# Editing an antibody against NusA

The target is probable transcription termination protein NusA from Halococcus morrhuae.

Target sequence: MRVTLSDTALRHIALFEDVTGASAVDCLVDDDRVCFLVATGEMSDAIGPDGTTVEQVEERLDKRVSLVENADTAELFVANALAPAVVHNVTISENASTVAYAEVDRADTGVAIGRDGETIETARRLAERQFDIDDIELA

Starting antibody Fv, with each chain numbered sequentially: VH: EVQLVQSGAEVKKPGSSVKVSCKASGYTFSRYNIGWVRQAPGQGLEWMGYIIPSLGHTYYAQKFQGRVTITADESTTTAYMELSGLTSDDTAVYYCAREYWGSGFDYWGQGTTVTVSS VL: EIVLTQSPDFQSVTPKEKVTITCRASQRIGSFLHWYQQKPDQPPKLLIKYAFYSISGVPSRFSGSGSGTDFTLTINGLEAEDAGTYYCQQFYETPYTFGPGTKVDIK

Structure prediction before any mutation:
């Protein structure tokens, strides 16, 4: 495991893997929502035909579910975490802190931020856990 | 061939302690958690606690807090449950069982009968 | 801690008939609910995990349903070998409590 997973995260991952057949490498569990960091190349298994598999996960967990595809580089990881927003470029700055600057298509800024900021906040949490990125800024 | 083999039956005096062993084989010991469940004669199942062998983290039911100690030894793939301050109410069959992060107890030991004499 | 109740406490059932056992949780637990069968003088056996999923080797007459707080185990066409006590268990949060059990006898 690349990061330390809580007992709660491990229980949610086990259910996710049983339902979907896909692997999750990280999991953020909140009161009303869960985000799974899905192993690279396994998003279609996690989502299923017309989204029916991930809907089953939502039903079993009684929580809203979002999925982020894992990536080997920080730049691709940040872009994946902001999906489905179109990200043209990501630049990592390493000064006093490590900040990812994501150039998001102007029409997609709202999508990248998400409901109540949930998408950008989830992206920040995952990027910090996986790549030690301190913040994500939308350009 | 997953197996959990427990130590033999014990007869104990009130106020003493018992330590039950649970030898696991046929799987990667550190991937699964071990729980302890007891059953008094004619009664239902009672969850006592469990251990995460890879982390050494333990969780106990409040009823047993302070009296139970659950441990695991990865080198011998053996889990232990020690219950102190025994009374006649502790007469029961004690089971160990494995599970994978909330997926249920899929394999159980054969049970260890502990009798606390009156 | 999460309390599970089961209904009924006891059933005596004619072979080939349907058995329905309910389990209710004191709070929402999603589908973190499992069903076990215990025959006399044997350890429990896991039948259904996550409320719905049958364990390999479990006969198809066993099925589970429910989520949240209300769960059902159904035996559709009871066989003589199904006599025993059935327990639900929650794995949502510690302590991972069991229900009190439902005894099923063959009439």
């Amino acid at each position: 495991m690349r990061v330390t997973l809580s007992d709660t995260a491990l229980r949610h991952i086990a259910l996710f893997e049983d339902v979907t057949g896909a692997s999750a490498v990280d999991c953020l569990v909140d009161d009303d929502r869960v985000c799974f960091l899905v192993a690279t190349g396994e998003m279609s298994d996690a989502i299923g035909p017309d989204g029916t598999t991930v809907e089953q996960v939502e039903e079993r967990l009684d929580k809203r579910v979002s999925l982020v595809e894992n990536a080997d580089t920080a730049e691709l990881f940040v872009a994946n975490a902001l999906a489905p927003a179109v990200v043209h470029n990501v630049t990592i700055s390493e000064n006093a802190s490590t900040v990812a600057y994501a150039e998001v298509d102007r029409a997609d800024t709202g999508v990248a931020i998400g409901r109540d900021g949930e998408t950008i906040e989830t992206a920040r949490r995952l990027a910090e856990r996986q790549f030690d990125i301190d913040d994500i800024e939308l350009a | 061939e997953v197996q959990l083999v427990q130590s033999g039956a014990e007869v104990k005096k009130p106020g003493s302690s018992v330590k039950v062993s649970c030898k696991a084989s046929g799987y990667t010991f550190s991937r699964y958690n071990i729980g302890w469940v007891r059953q008094a004669p004619g009664q239902g199942l009672e969850w006592m606690g469990y251990i995460i062998p890879s982390l050494g983290h333990t969780y106990y039911a409040q009823k047993f807090q302070g009296r139970v100690t659950i441990t695991a030894d990865e080198s011998t793939t053996t889990a232990y449950m020690e219950l102190s301050g025994l009374t006649s109410d502790d007469t029961a069959v004690y089971y160990c069982a494995r599970e994978y992060w909330g997926s249920g107890f899929d394999y159980w030991g054969q049970g260890t009968t502990v009798t606390v004499s009156s | 801690e999460i309390v599970l109740t089961q209904s009924p406490d006891f059933q005596s059932v004619t072979p080939k008939e349907k058995v329905t056992i309910t389990c209710r949780a004191s709070q929402r637990i999603g589908s973190f609910l499992h069903w076990y069968q215990q025959k006399p003088d044997q350890p429990p056996k896991l039948l259904i995990k996550y409320a719905f999923y049958s364990i390999s080797g479990v006969p198809s007459r066993f099925s589970g349903s429910g989520s949240g707080t209300d769960f059902t185990l159904t035996i559709n066409g009871l066989e003589a070998e199904d006599a025993g006590t059935y327990y639900c268990q929650q794995f949502y949060e510690t302590p991972y409590t069991f229900g009190p059990g439902t005894k099923v006898d063959i009439k």

All structures and outcomes here are model predictions, untested by experiment.

## 1. Heavy-chain His57 to glutamine

Heavy-chain His57 has no steady contact with the target. Is glutamine in its place harmful or helpful to predicted binding?

Result: Neither, apparently, so the starting design remains the parent, the best design so far. Gln57 also finds no lasting partner, although some contacts shift elsewhere.

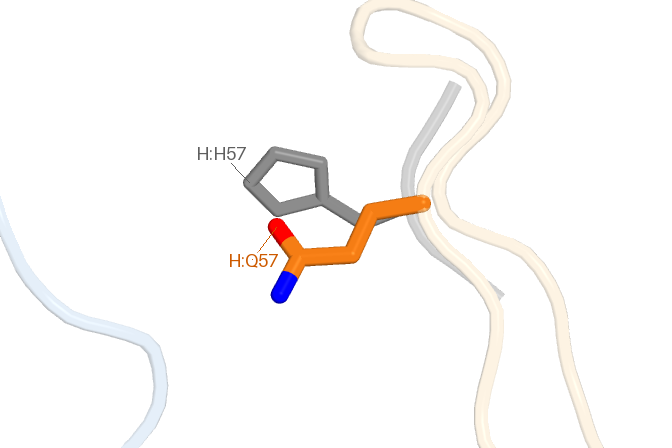
Glutamine (orange) in place of heavy-chain His57 (gray), with no target residue (otherwise blue) near enough to draw. Only one of the repeated predictions is pictured each time, with dashes for its possible hydrogen bonds; the discussion ignores those that don't recur across predictions.

## 2. Heavy-chain His57 to arginine

Suppose we put arginine in place of the same unengaged heavy-chain His57. Would that be an upgrade for binding?

Result: Yes, a predicted upgrade, and this becomes the parent. Arg57 forms a salt bridge with target Asp7. Its length and positive charge probably supply what histidine and glutamine cannot.

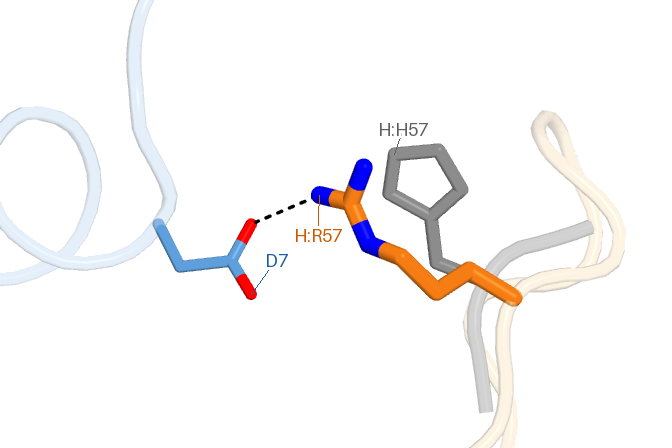
Arginine in place of heavy-chain His57, with target Asp7.

## 3. Light-chain Phe32 to glutamine

Light-chain Phe32 rests against target Arg11, His12, Leu15 and Leu61. Does glutamine in its place cost us anything?

Result: Yes, predicted binding falls, and the parent stays. The variant cannot be placed reliably on the target. A flexible, polar side chain is probably a poor substitute for a ring covering leucines.

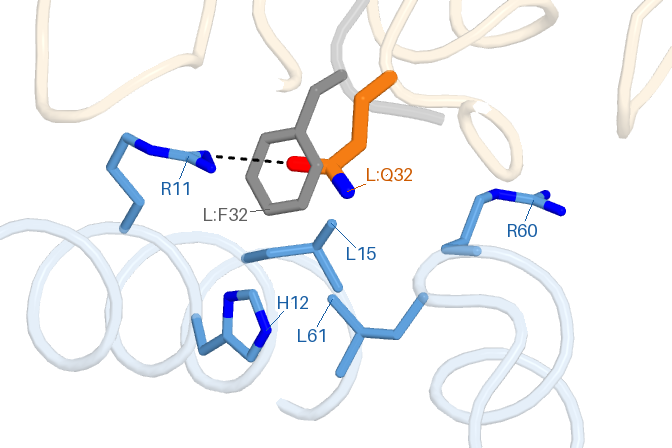
Glutamine in place of light-chain Phe32, with target Arg11, His12, Leu15, Arg60 and Leu61.

## 4. Light-chain Lys49 to arginine

Light-chain Lys49, a framework residue, forms a salt bridge with target Asp18. With arginine in its place, where does predicted binding stand?

Result: Far behind the parent, so Lys49 stays. No dependable binding arrangement emerges. Arginine keeps the charge, which suggests that its broader tip does not fit here.

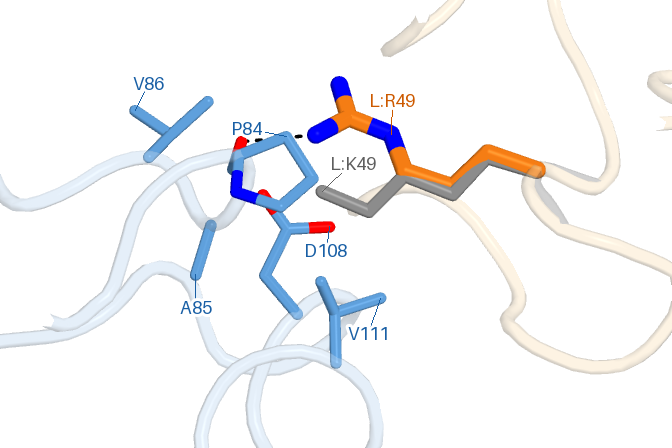
Arginine in place of light-chain Lys49, with the parent overlaid on the variant's pose and target Pro84, Ala85, Val86, Asp108 and Val111 drawn.

## 5. Light-chain Lys49 to serine

Now put serine in place of light-chain Lys49, the partner of target Asp18. Would you say this hurts or helps?

Result: It hurts predicted binding badly, and the parent stays. The binder's placement is again uncertain. Serine is short and neutral, so both edits together suggest that the site needs lysine's charge as well as its shape.

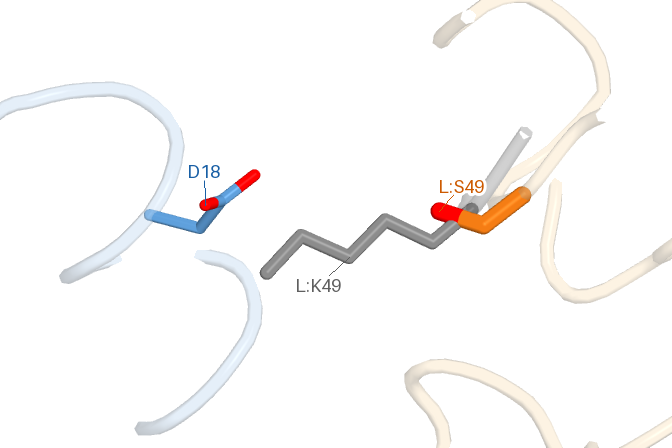
Serine in place of light-chain Lys49, with target Asp18.

## 6. Light-chain Phe32 to tyrosine and Tyr53 to lysine

Light-chain Phe32 covers target Arg11, His12, Leu15 and Leu61, while light-chain Tyr53 lies against target Val19. Do tyrosine in place of Phe32 and lysine in place of Tyr53 strengthen binding?

Result: Yes, predicted binding strengthens, and both edits carry forward. Tyr32 still covers the leucines and adds hydrogen bonds to target His12 and the Arg11 backbone. Lys53 hydrogen-bonds to the backbone of target Asp18. Either edit, or both, could account for the gain.

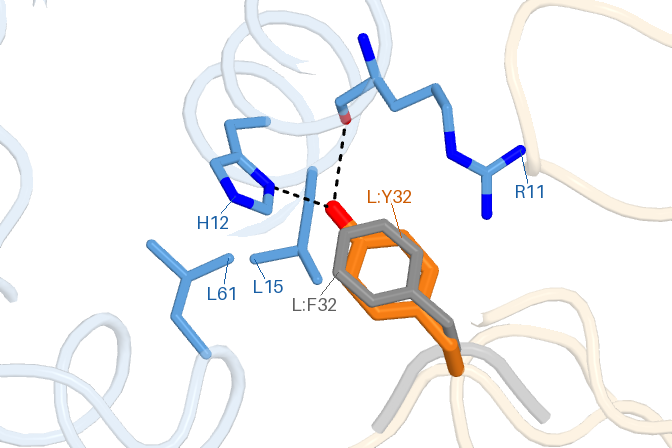
Tyrosine in place of light-chain Phe32, with target Arg11, His12, Leu15 and Leu61.

## 7. Light-chain Gly30 to tyrosine

Light-chain Gly30 only grazes target Arg60, Leu61 and Asp62. Is tyrosine in its place harmful or helpful to predicted binding?

Result: Harmful, apparently, so glycine stays. Tyr30 leans on target Asp62, but light-chain Ser31 loses its backbone hydrogen bond with target Arg60. Light-chain Tyr32 also loses its bond to the target Arg11 backbone and its packing against target His12. The added bulk seems to unsettle the loop.

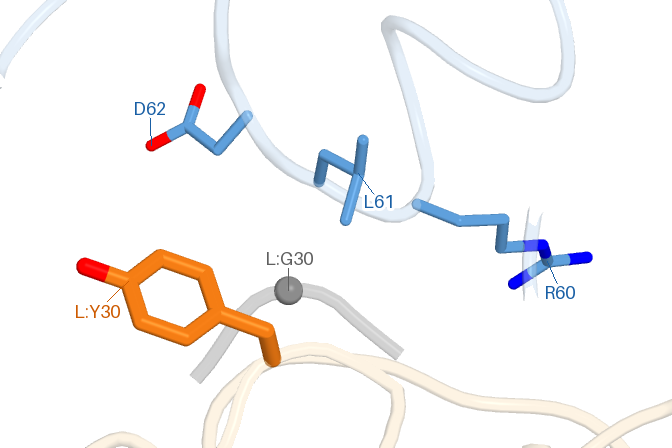
Tyrosine in place of light-chain Gly30, with target Arg60, Leu61 and Asp62.

## 8. Light-chain Phe91 to valine

Light-chain Phe91 hydrogen-bonds through its backbone to target Arg11. Suppose valine takes its place. Would that be an upgrade?

Result: No, the prediction is more of a wash, and the parent stays. Val91 keeps the backbone bond, which suggests that the ring is dispensable.

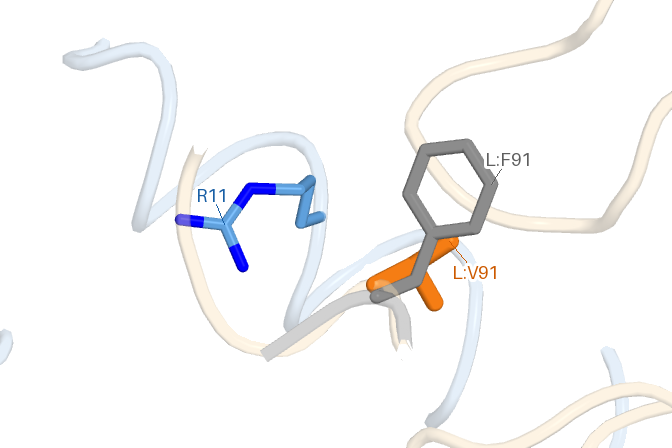
Valine in place of light-chain Phe91, with target Arg11.

## 9. Light-chain Phe91 to serine

Consider serine in place of light-chain Phe91, whose backbone holds target Arg11. Does it cost us any binding?

Result: No, it brings a large predicted gain and joins the parent. Ser91 keeps the same bond. Elsewhere, light-chain Lys53 gains a salt bridge with target Asp18, heavy-chain Tyr50 bonds to target Asp7, and heavy-chain Arg57 bonds to the target Leu5 backbone, while some other contacts lapse. A small polar residue may let the interface settle as hydrophobic phenylalanine and valine do not, but its own contact does not explain the gain.

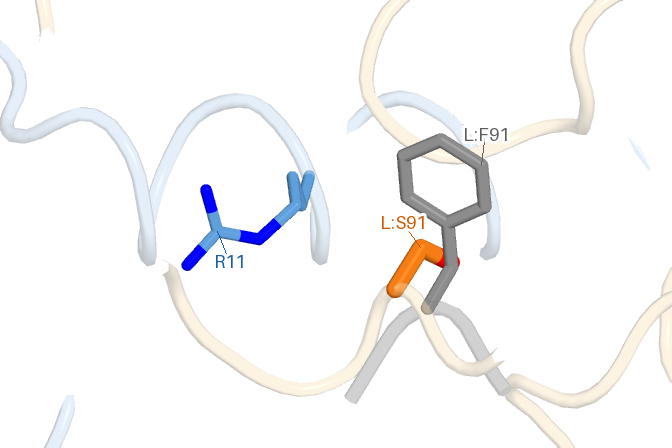
Serine in place of light-chain Phe91, with target Arg11.

## 10. Light-chain Tyr96 to glutamate

Light-chain Tyr96 lies against target Arg11. Where does glutamate in its place leave predicted binding?

Result: Level with the parent, which is retained. Glu96 forms a salt bridge with target Arg11. That pairing may only repay the lost packing and the cost of stripping water from a charged group.

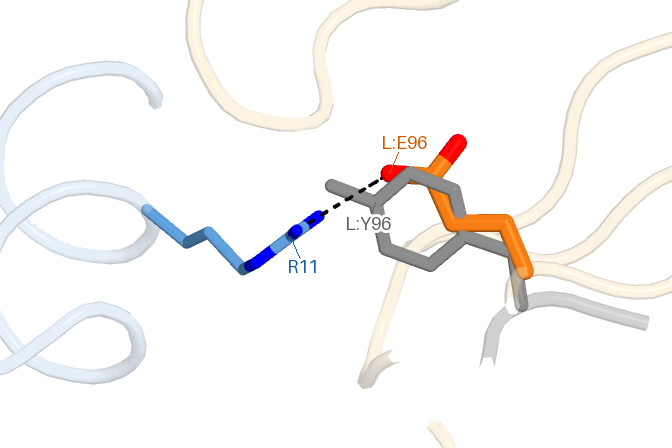
Glutamate in place of light-chain Tyr96, with target Arg11.

## 11. Heavy-chain Arg57 to histidine

Heavy-chain Arg57 pairs with target Asp7 and bonds to the target Leu5 backbone. Would you say restoring histidine hurts or helps?

Result: It hurts predicted binding slightly, so arginine stays. His57 keeps neither contact, which probably explains the dip.

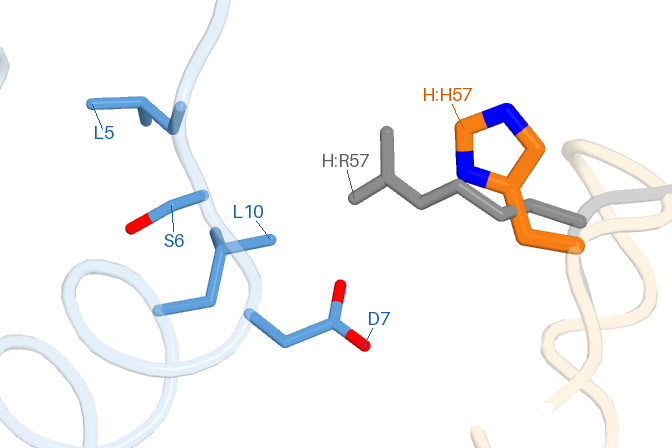
Histidine in place of heavy-chain Arg57, with target Leu5, Ser6, Asp7 and Leu10.

## 12. Heavy-chain Gly102 to glutamine

Heavy-chain Gly102, in CDR-H3, just brushes target Arg11. Does glutamine in its place strengthen binding?

Result: No, predicted binding gets far weaker, and the parent stays. The modelled complex is too uncertain to read contacts from. There may be no room for a side chain, or the loop may need glycine's backbone flexibility.

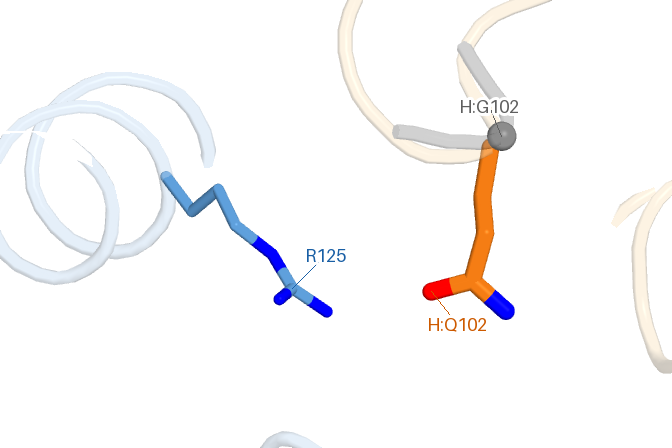
Glutamine in place of heavy-chain Gly102, with the parent overlaid on the variant's pose and target Arg125 drawn.

## 13. Heavy-chain Trp101 to tyrosine

Heavy-chain Trp101 spreads across target Asp7, Leu10 and Arg11. Is tyrosine in its place harmful or helpful to predicted binding?

Result: Helpful, apparently, and the edit carries forward. Tyr101 rests only against target Leu10, so the contacts do not explain the improvement. Perhaps the smaller ring fits more comfortably beside the helix.

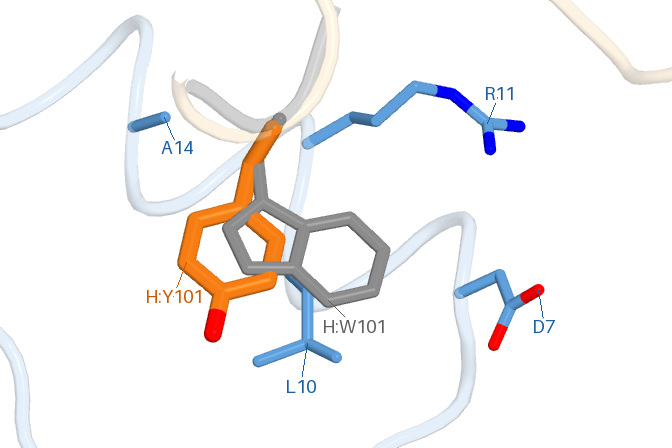
Tyrosine in place of heavy-chain Trp101, with target Asp7, Leu10, Arg11 and Ala14.

## 14. Heavy-chain Arg57 to glutamine and light-chain Phe52 to lysine

Heavy-chain Arg57 holds target Asp7 and Leu5, and light-chain Phe52 sits against target Arg60. Suppose we put glutamine in place of Arg57 and lysine in place of Phe52. Would that be an upgrade?

Result: No, a slight predicted downgrade, and neither edit is kept. Neither new residue makes a lasting target contact. The lost salt bridge could be responsible, as could exchanging a ring for a positive charge near target Arg60.

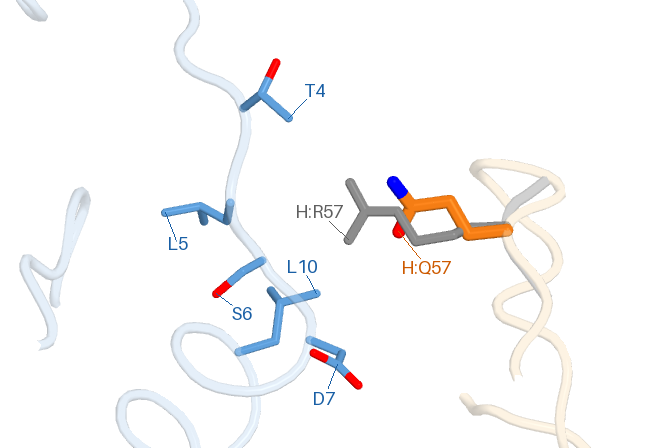
Glutamine in place of heavy-chain Arg57, with target Thr4, Leu5, Ser6, Asp7 and Leu10.

## 15. Heavy-chain Gly102 to aspartate and light-chain Phe52 to glutamine

Heavy-chain Gly102 skims target Arg11, while light-chain Phe52 leans on target Arg60. Do aspartate in place of Gly102 and glutamine in place of Phe52 cost us anything?

Result: Yes, a great deal of predicted binding is lost, and the parent stays. The variant has no trustworthy placement. Trial 12 makes the loss of glycine the likelier cause, though this trial cannot separate the edits.

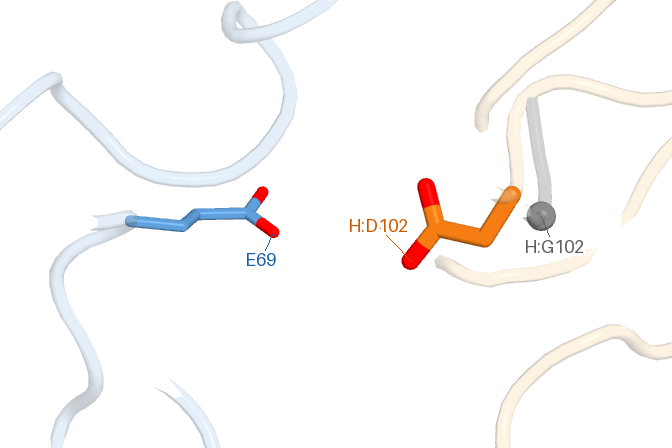
Aspartate in place of heavy-chain Gly102, with the parent overlaid on the variant's pose and target Glu69 drawn.

## 16. Heavy-chain Tyr59 to arginine and light-chain Phe52 to aspartate

Heavy-chain Tyr59 now hardly reaches target Asp7, and light-chain Phe52 rests on target Arg60. With arginine in place of Tyr59 and aspartate in place of Phe52, where does predicted binding stand?

Result: Ahead of the parent, and both edits are kept. Arg59 forms a salt bridge with target Asp7, and Asp52 forms one with target Arg60. Matching charges at both sites plausibly helps, though the share of each is unknown.

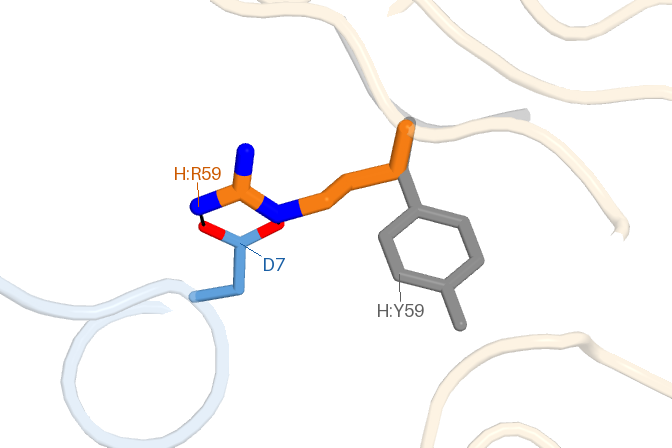
Arginine in place of heavy-chain Tyr59, with target Asp7.

## 17. Light-chain Tyr32 to histidine and Lys53 to tyrosine

Light-chain Tyr32 bonds to target Arg11 and His12 and covers target Leu15 and Leu61. Light-chain Lys53 pairs with target Asp18, though it lies near the like charge of target Arg60. Do histidine in place of Tyr32 and tyrosine in place of Lys53 strengthen binding?

Result: No, predicted binding weakens, and the parent stays. His32 makes only glancing contact, while Tyr53 bonds to target Gln56 and lies against target Arg60. These contacts probably fail to replace the lost packing and salt bridge, but neither edit can be blamed alone.

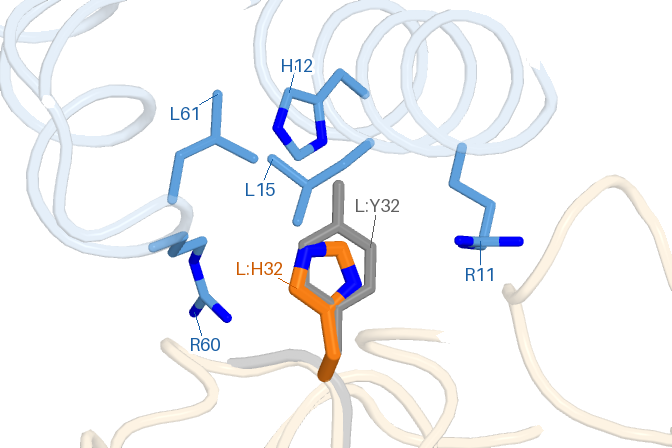
Histidine in place of light-chain Tyr32, with target Arg11, His12, Leu15, Arg60 and Leu61.

## What the predictions favor

The best design comes from trial 16 and is predicted to bind far better than the start. It carries heavy-chain Arg57, Arg59 and Tyr101, and light-chain Tyr32, Asp52, Lys53 and Ser91.

Final sequence: VH: EVQLVQSGAEVKKPGSSVKVSCKASGYTFSRYNIGWVRQAPGQGLEWMGYIIPSLGRTRYAQKFQGRVTITADESTTTAYMELSGLTSDDTAVYYCAREYYGSGFDYWGQGTTVTVSS VL: EIVLTQSPDFQSVTPKEKVTITCRASQRIGSYLHWYQQKPDQPPKLLIKYADKSISGVPSRFSGSGSGTDFTLTINGLEAEDAGTYYCQQSYETPYTFGPGTKVDIK

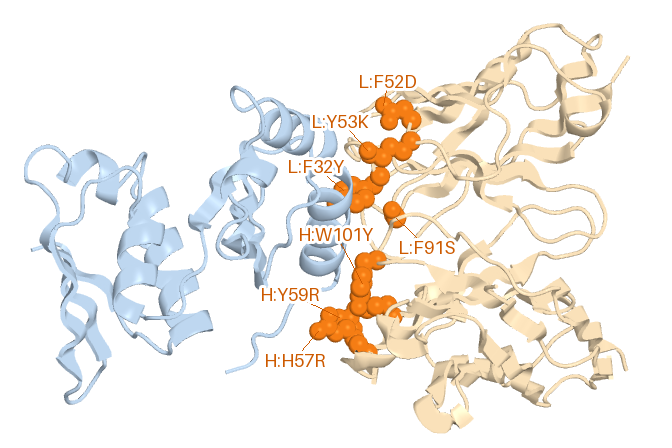
The final complex, with the target pale blue, the binder pale orange and side chains that differ from the start as orange spheres.

The predictions favor matched charges around an aromatic contact. Heavy-chain arginines at 57 and 59 meet target Asp7, light-chain lysines at 49 and 53 meet target Asp18, and light-chain Asp52 meets target Arg60. Light-chain Tyr32 covers target Leu15 and Leu61 while hydrogen-bonding to the helix. Of these, the edits at 32, 52, 53 and 59 helped only as members of pairs. Single edits support heavy-chain Arg57, heavy-chain Tyr101 against target Leu10 and, most strongly, a small polar serine at light-chain 91.

The predictions argue against replacing light-chain Lys49, even with arginine, and against giving up the six-membered aromatic ring at light-chain 32. They also favor keeping glycine at heavy-chain 102 and light-chain 30, where the larger side chains tried appear to disturb more than they add.